Changing an antibody Fv against a bacterial DUF5615 protein

The target is a bacterial DUF5615 domain-containing protein: MNLRFLIDEDLPRSTAKMLAASGYGALDVRDIGLRGAKDREIFAYACQRNTVIVTADIGFASLGYLSFVSHAGIILLRLPAGISIKETNEILLLALRNLSGKEIANNIIVVDQRKIRIRRRKVR

The starting Fv, numbered sequentially along each chain: VH: EVQLVESGGGLVQPGGSLRLSCAASGYTSSSFDANWVRQAPGKGLEWVGWISNFFDSETYAADFKRRFTFSLDTSKSTAYLQMNSLRAEDTAVYYCAKDLSDSDLDDDGGEVWGQGTLVTVSS VL: DIQMTQSPSSLSASVGDRVTITCSASQDISLFLNWYQQKPGKAPKVLIYFMDSLESGVPSRFSGSGSGTDFTLTISSLQPEDFATYYCQQDWGDVDTFGQGTKVEIK

Predicted structure:
Amino acid sequence: MNLRFLIDEDLPRSTAKMLAASGYGALDVRDIGLRGAKDREIFAYACQRNTVIVTADIGFASLGYLSFVSHAGIILLRLPAGISIKETNEILLLALRNLSGKEIANNIIVVDQRKIRIRRRKVR
Amino acid sequence: EVQLVESGGGLVQPGGSLRLSCAASGYTSSSFDANWVRQAPGKGLEWVGWISNFFDSETYAADFKRRFTFSLDTSKSTAYLQMNSLRAEDTAVYYCAKDLSDSDLDDDGGEVWGQGTLVTVSS
Amino acid sequence: DIQMTQSPSSLSASVGDRVTITCSASQDISLFLNWYQQKPGKAPKVLIYFMDSLESGVPSRFSGSGSGTDFTLTISSLQPEDFATYYCQQDWGDVDTFGQGTKVEIK
Repeated sequence: MNLRFLIDEDLPRSTAKMLAASGYGALDVRDIGLRGAKDREIFAYACQRNTVIVTADIGFASLGYLSFVSHAGIILLRLPAGISIKETNEILLLALRNLSGKEIANNIIVVDQRKIRIRRRKVR
Repeated sequence: EVQLVESGGGLVQPGGSLRLSCAASGYTSSSFDANWVRQAPGKGLEWVGWISNFFDSETYAADFKRRFTFSLDTSKSTAYLQMNSLRAEDTAVYYCAKDLSDSDLDDDGGEVWGQGTLVTVSS
Repeated sequence: DIQMTQSPSSLSASVGDRVTITCSASQDISLFLNWYQQKPGKAPKVLIYFMDSLESGVPSRFSGSGSGTDFTLTISSLQPEDFATYYCQQDWGDVDTFGQGTKVEIK
């Protein structure tokens, strides 16, 4: 399945452009009328479109209903304050080269400068 | 499957130096990282630091920054811990640990640990 | 550095008992709390990561819970193989830190 991404507004606008240039489908929430939207609204939009959310907002990791709802996956970037736009985009691309759609689907992927961690959805 | 083996421990005098190795086997990813954790006899776990080639970065706990240096040799799947200016309180078992995070390992969990290597700093 | 305080330092329990171990962080660490088990003469083994996610192969009698600064490891029905020392660990900050450990012994 071809991966599609929804980029949250706490990430650079260039991130969606970079993913599109790399052959992915990518949208920025600011370009589709979701500027300022709550995490739940962004999640609902992404679920309806089978789209992976990319965000720096750790609040997405805390959404209790993630265990009960199928989703395309959430990529959480935990990067230091002051990191450049270029470095942010490079780390995201590096992470995607090391991940499959199977690993991303239904899971929370935590990416920092050290490694990729996968918080797997619990089996009911 | 993936195994880590630490080596290079032994008896050393205060002020001395020692290099520990952490060799990975059964590991085929280009991404390589190592955590170093130590445990003094009868004491709890103490994190020393980590090194990773994911974004070419490393971090040390404050007590070790000036005396300990990490390195990687990815061609040998080996991490190194260079310890200098050793003190009696550095006596401990030194473990390395590695996160396993690719799709080939998704059912087996995220971490593998070595057996540890004992460093004794004594006159 | 973020300090992690475990309680109790040790406890005695019987097979079949429900055991709880608590861990408090000196600041909010979100979900970035892990639990380890260590048996004498062995390396630590991760049980739980991201506060409540069970590592593959870990029995379902182990569970984690908590929020922000206060976290709990629960063993719902203690088994003979569960007598060990347990550590919490945070990986929120730039520097990881462990709690001091909790030794679970046979009563």

Every structure and outcome here is a computed prediction, not a laboratory measurement.

Q: What does heavy-chain Ser52Trp + Asp106Tyr do? Ser52 rests against target Arg114 and hydrogen-bonds to its backbone, while Asp106 grazes target Arg120.

A: It brings a large predicted loss, and the mutant cannot be reliably placed on the target. Tryptophan may be too big for the space beside Arg114, though either change could be responsible. The starting design remains the running best.

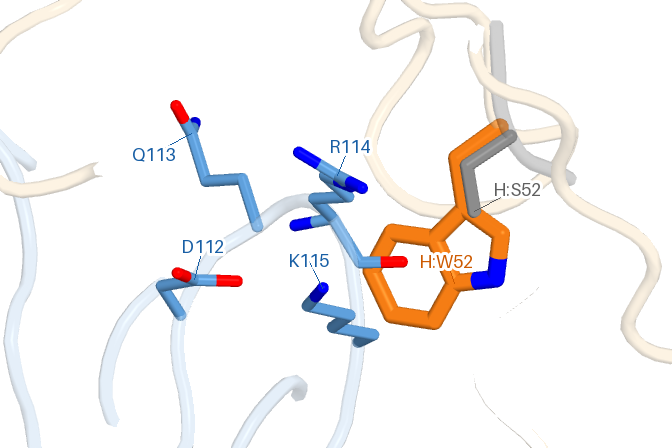
Heavy-chain Ser52Trp overlaid on the earlier pose, with the old side chain gray, the new one orange, and target Asp112 to Lys115 blue. These views use one predicted model apiece and draw its polar contacts as dashes; a bond that most other predictions lack is treated as absent in the text.

Q: How about heavy-chain Phe55Leu + Ser103Asp? Phe55 touches target Glu87, Ile91, Leu94 and Gln113, and the backbone of Ser103 hydrogen-bonds to target Glu103.

A: Predicted binding is about the same, and neither change is kept. Leu55 still reaches Ile91 and Gln113, while Asp103 puts its negative charge near that of Glu103. A smaller hydrophobic residue seems tolerable at 55.

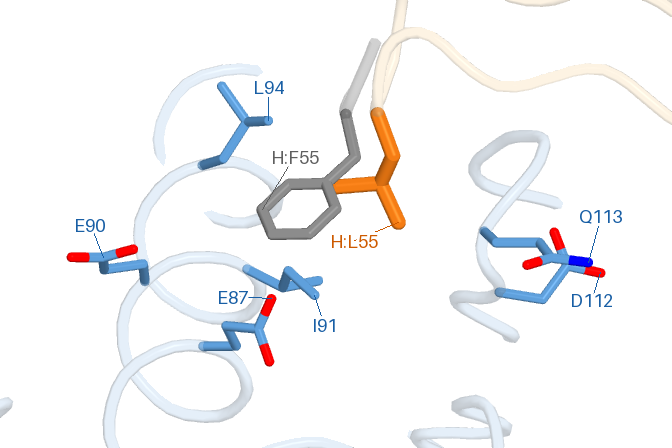
Heavy-chain Phe55Leu near target Glu87, Ile91, Leu94 and Gln113.

Q: What happens with heavy-chain Phe55Tyr + Ser57Tyr? Phe55 lies against the patch around target Ile91, and Ser57 hydrogen-bonds to the backbone of target Gln113.

A: This mutant is predicted to bind far more weakly, with no dependable model of the complex. Two tyrosines may crowd each other, and tyrosine holds its hydroxyl much farther out than serine does.

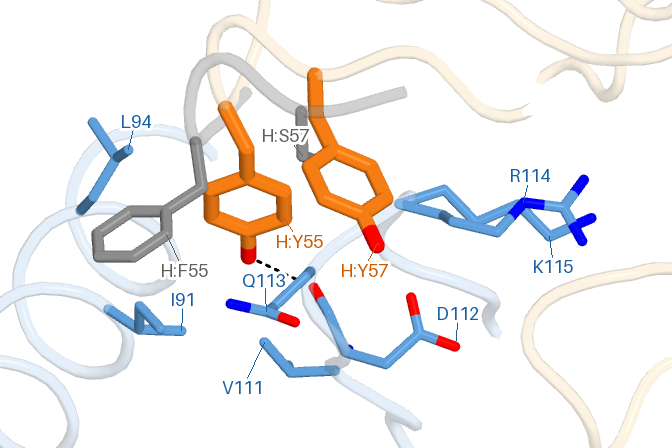
Heavy-chain Phe55Tyr + Ser57Tyr near target Ile91, Leu94 and Gln113.

Q: And heavy-chain Ser52Asp + Phe54Ile? Ser52 bonds to the backbone of target Arg114. Phe54 contacts target Leu94, Ala95, Val111 and Gln113 through Ile116.

A: The pair is predicted to impair binding, and its placement is uncertain. Isoleucine may not cover the surface the ring does, or aspartate may pay a price for burying its charge.

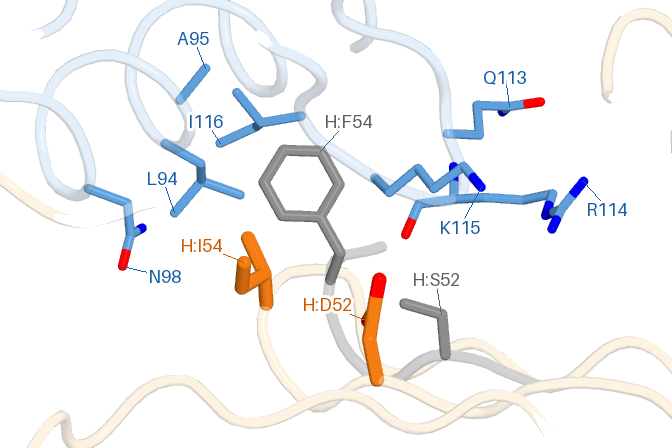
Heavy-chain Ser52Asp + Phe54Ile near target Leu94, Arg114 and Ile116.

Q: What comes of heavy-chain Leu100Asp + light-chain Leu31Ile? Leu100 has no lasting contact with the target, while Leu31 touches target Ala61 and Arg119.

A: The mutant comes out ahead in the prediction and becomes the running best. Ile31 keeps the same partners, and Asp100 finds no steady one, so the contacts do not explain the gain.

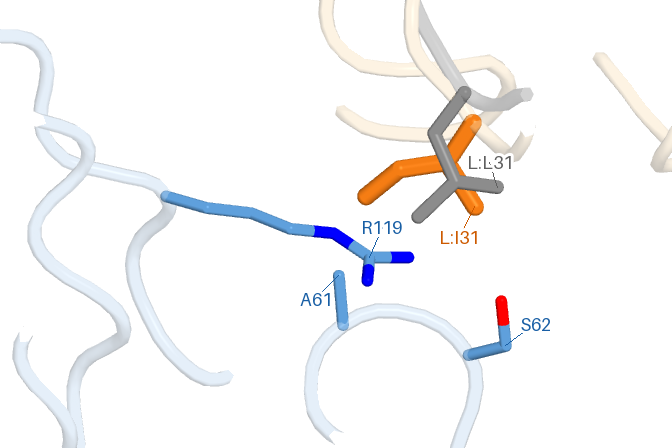
Light-chain Leu31Ile beside target Ala61, Ser62 and Arg119.

Q: How does heavy-chain Trp50Ser + light-chain Phe50His fare? The tryptophan lies against target Arg114, and the phenylalanine against target Val110, Arg117 and Arg119.

A: It is predicted to bind much worse, and no trustworthy arrangement emerges. Broad aromatic faces pair well with arginine's flat, charged end, so giving up both rings plausibly removes important support.

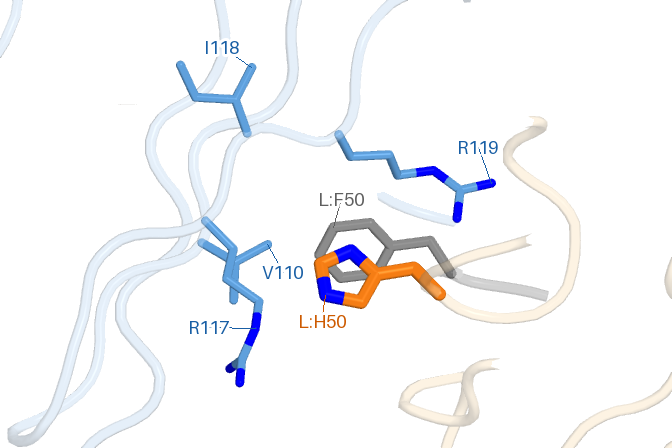
Light-chain Phe50His near target Val110, Arg117, Ile118 and Arg119.

Q: What about heavy-chain Phe55Trp + Asp99Trp? In the running best, Phe55 meets target Ile91 and Gln113, and Asp99 only brushes target Lys115, Ile116 and Arg117.

A: The predicted loss is large, and the new contacts cannot be read with confidence. Added bulk is one possible cause, and removing an acid near a positively charged strand is another.

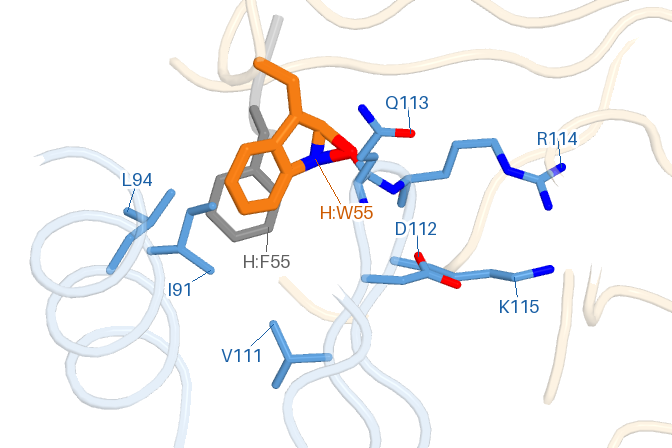
Heavy-chain Phe55Trp near target Ile91, Leu94 and Gln113.

Q: What follows from heavy-chain Trp50Ala + Leu105Tyr? Trp50 presses on target Arg114, and Leu105 on target Glu103.

A: The mutant comes out behind in the prediction. Tyr105 touches target Lys102 and Glu103 and hydrogen-bonds to their backbone. However, Ala50 loses steady contact, and heavy-chain Asn35 and Ser52 lose their hydrogen bonds to Arg114. Although heavy-chain Trp47 now meets that arginine, disturbing its surroundings probably outweighs anything the tyrosine adds.

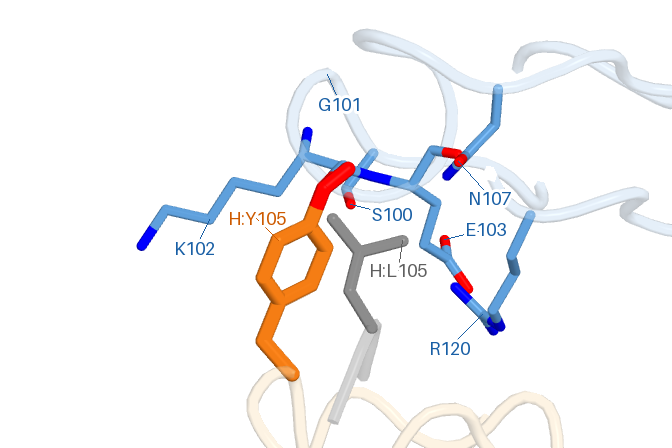
Heavy-chain Leu105Tyr beside target Lys102 and Glu103.

Q: What does heavy-chain Ser103Thr + light-chain Trp92Leu do? Ser103 currently has no consistent partner. Trp92 touches target Ile58 and Arg78, and its backbone hydrogen-bonds to Arg78.

A: This mutant is predicted to bind much more tightly and becomes the running best. Leu92 keeps only Ile58, and Thr103 has no consistent partner either. Elsewhere, light-chain Ser30 gains a hydrogen bond to the Ile58 backbone, and heavy-chain Leu105 reaches target Ile118. The smaller leucine may let the loops settle closer, but neither change is tested alone.

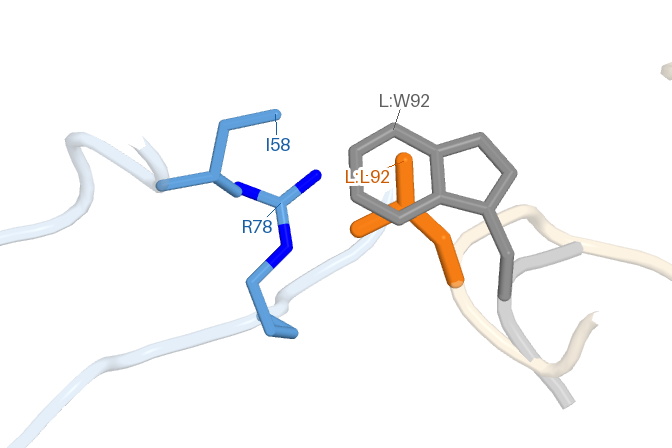
Light-chain Trp92Leu beside target Ile58 and Arg78.

Q: How about heavy-chain Ser57Tyr + Ser101Tyr? Ser57 sits against target Gln113 and bonds to its backbone, while Ser101 makes no stable contact.

A: It falls far behind in the prediction. Tyr57 touches target Gln113 and Arg114 without the hydrogen bond. Tyr101 meets target Lys115, while heavy-chain Phe54 loses Arg114 and Lys115. The new rings appear to displace more useful interactions.

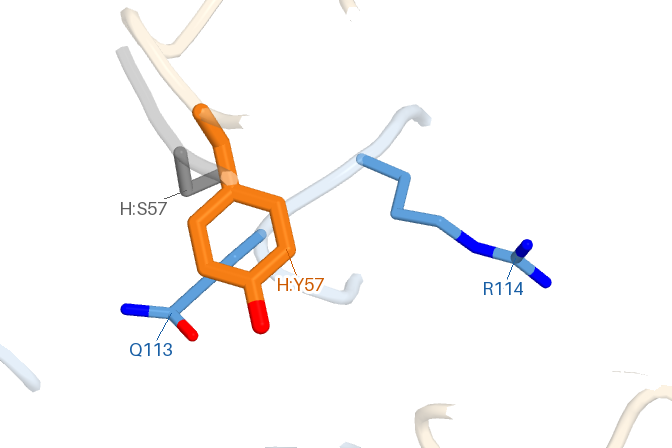
Heavy-chain Ser57Tyr beside target Gln113 and Arg114.

Q: What happens with light-chain Asp52Arg + Ser53Tyr? Asp52 forms salt bridges with target Arg119 and Lys122, both of which Ser53 just skims.

A: Binding is predicted to be much weaker, and the complex cannot be modelled reliably. The likeliest reason is the charge reversal, which would turn attraction to these basic residues into repulsion.

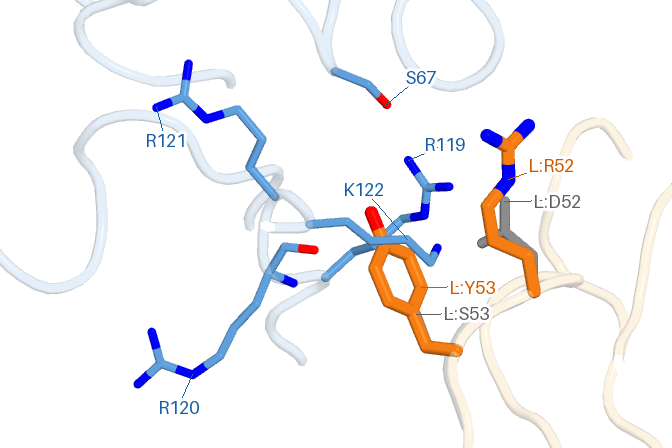
Light-chain Asp52Arg + Ser53Tyr overlaid on the earlier pose, near target Arg119 and Lys122.

Q: And heavy-chain Asp33Thr + light-chain Ser53Glu? Asp33 rests on target Arg114, and Ser53 lies at the fringe of target Arg119 and Lys122.

A: The pair is predicted to improve binding and joins the running best. Thr33 keeps the Arg114 contact and adds a hydrogen bond to its backbone, while Glu53 forms a salt bridge with Arg119. Heavy-chain Ser101 also bonds to the backbone of target Ile116. Both the hydroxyl and the longer, acidic side chain could be helping.

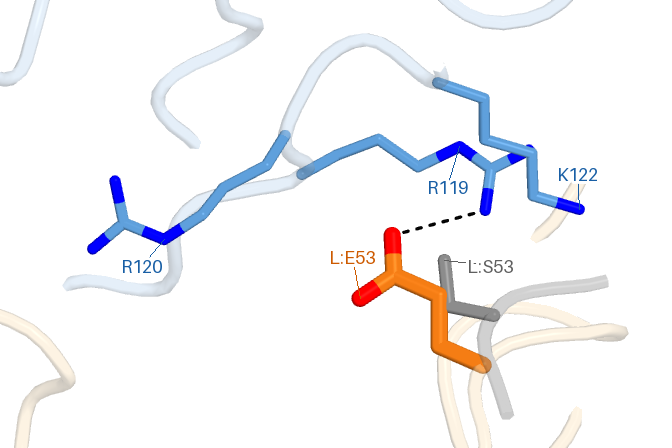
Light-chain Ser53Glu near target Arg119, Arg120 and Lys122.

Q: What comes of heavy-chain Thr33Asp + light-chain Ile31Gly? Thr33 bonds to the backbone of target Arg114, and Ile31 contacts target Ala61 and Arg119.

A: The result is a large predicted loss. Asp33 only grazes target Arg114 and Lys115, Gly31 holds no steady contact, and heavy-chain Ser101 loses its bond to target Ile116. Glycine offers no side chain for packing and may loosen the loop, compounding the lost hydrogen bonds.

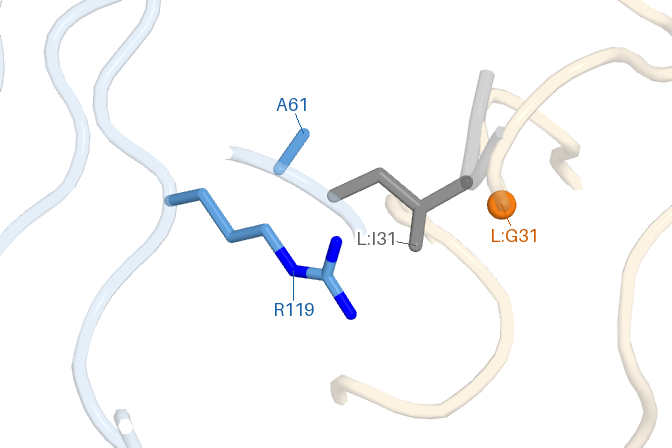
Light-chain Ile31Gly near target Ala61 and Arg119.

Q: How does heavy-chain Thr33Trp + Thr103Lys fare? Thr33 holds target Arg114, and Thr103 by now touches target Leu99, Glu103 and Ile116.

A: The prediction is roughly level, so the running best stands. Trp33 lies against target Arg114 and Lys115, while Lys103 only brushes target Ile116, Ile118 and Arg120. Heavy-chain Ser101 and Asp102 lose their bonds to the Ile116 backbone. The tryptophan's packing may offset those losses.

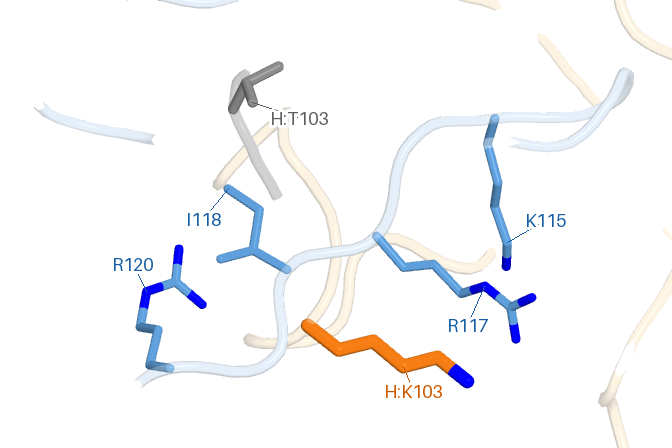
Heavy-chain Thr103Lys, with the old binder overlaid on the new pose, near target Ile118 and Arg120.

Q: What about heavy-chain Thr33Arg + Ser57Phe? Both original residues hydrogen-bond to the target's backbone, Thr33 at Arg114 and Ser57 at Gln113.

A: This mutant is predicted to bind worse. Arg33 touches target Lys115 and Phe57 touches target Ile91 and Gln113, but both hydrogen bonds are gone. An extra positive charge beside Lys115 may add to the cost.

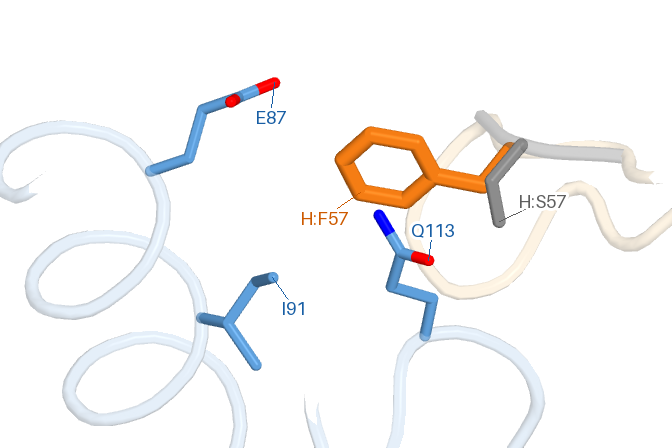
Heavy-chain Ser57Phe near target Glu87, Ile91 and Gln113.

Q: What does light-chain Phe32Leu + Leu92Phe do? Phe32 contacts target Ala61, Leu76, Val110 and Arg117. Leu92 touches target Ile58, and its backbone now bonds to target Arg78.

A: The swap is a predicted loss. Leu32 makes only glancing contact with Arg78, Val110 and Arg117. Phe92 lies against Ile58 and Arg78 without the hydrogen bond, and light-chain Gly93 loses its backbone bond to target Arg114. A ring seems more useful at 32 than at 92.

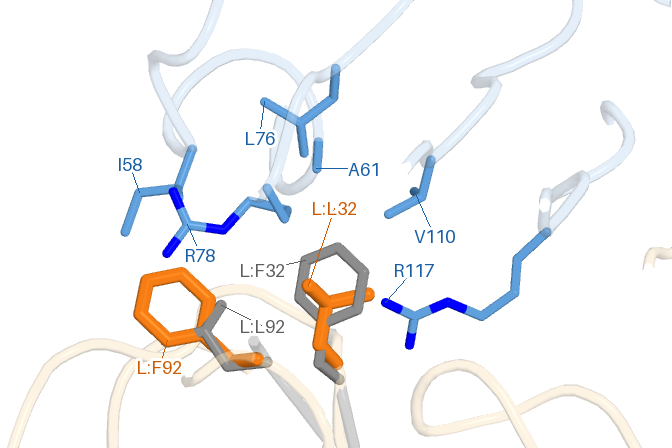
Light-chain Phe32Leu + Leu92Phe near target Ile58, Arg78, Val110 and Arg117.

The best design overall carries heavy-chain Asp33Thr + Leu100Asp + Ser103Thr and light-chain Leu31Ile + Ser53Glu + Trp92Leu. It is predicted to bind far better than the start, with a confidently modelled interface.

Its sequence: VH: EVQLVESGGGLVQPGGSLRLSCAASGYTSSSFTANWVRQAPGKGLEWVGWISNFFDSETYAADFKRRFTFSLDTSKSTAYLQMNSLRAEDTAVYYCAKDDSDTDLDDDGGEVWGQGTLVTVSS VL: DIQMTQSPSSLSASVGDRVTITCSASQDISIFLNWYQQKPGKAPKVLIYFMDELESGVPSRFSGSGSGTDFTLTISSLQPEDFATYYCQQDLGDVDTFGQGTKVEIK

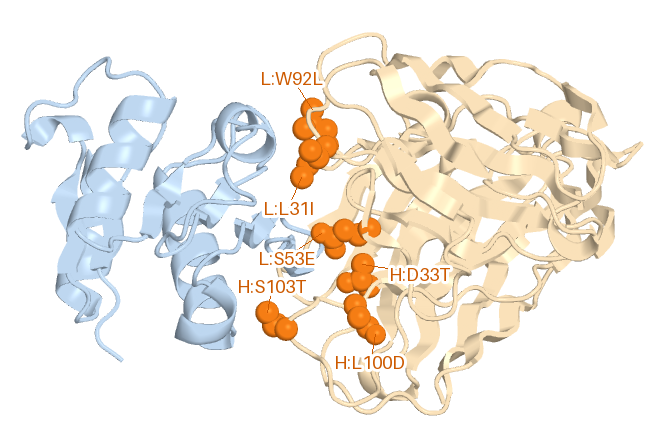
The final complex, with the target pale blue, the binder pale orange, and side chains that differ from the start as orange spheres.

Against this target, the predictions favor a binder that meets the basic stretch from Arg114 to Lys122 with acids and aromatic rings. Light-chain Asp96 pairs with target Arg114, heavy-chain Asp99 with Lys115, and light-chain Asp91 with Arg117. Light-chain Asp52 and Glu53 share Arg119, with Asp52 also reaching Lys122. Heavy-chain Trp50 and Phe54 and light-chain Phe32 and Phe50 lay their rings along the same stretch.

The predictions also favor small hydroxyl side chains near the target's backbone, at heavy-chain 33, 52, 57 and 101, although tryptophan at 33 appears tolerated. Medium-sized hydrophobic residues suit light-chain 31 and 92, against target Ala61 and Ile58, and phenylalanine or leucine suits heavy-chain 55, against target Ile91.

They disfavor rings at heavy-chain 52 and 57, larger rings at heavy-chain 55, shrinking the four aromatics along the basic stretch, glycine at light-chain 31, and replacing the acids at heavy-chain 99 or light-chain 52. Because every mutant pairs two changes, each of these single-position preferences remains an inference.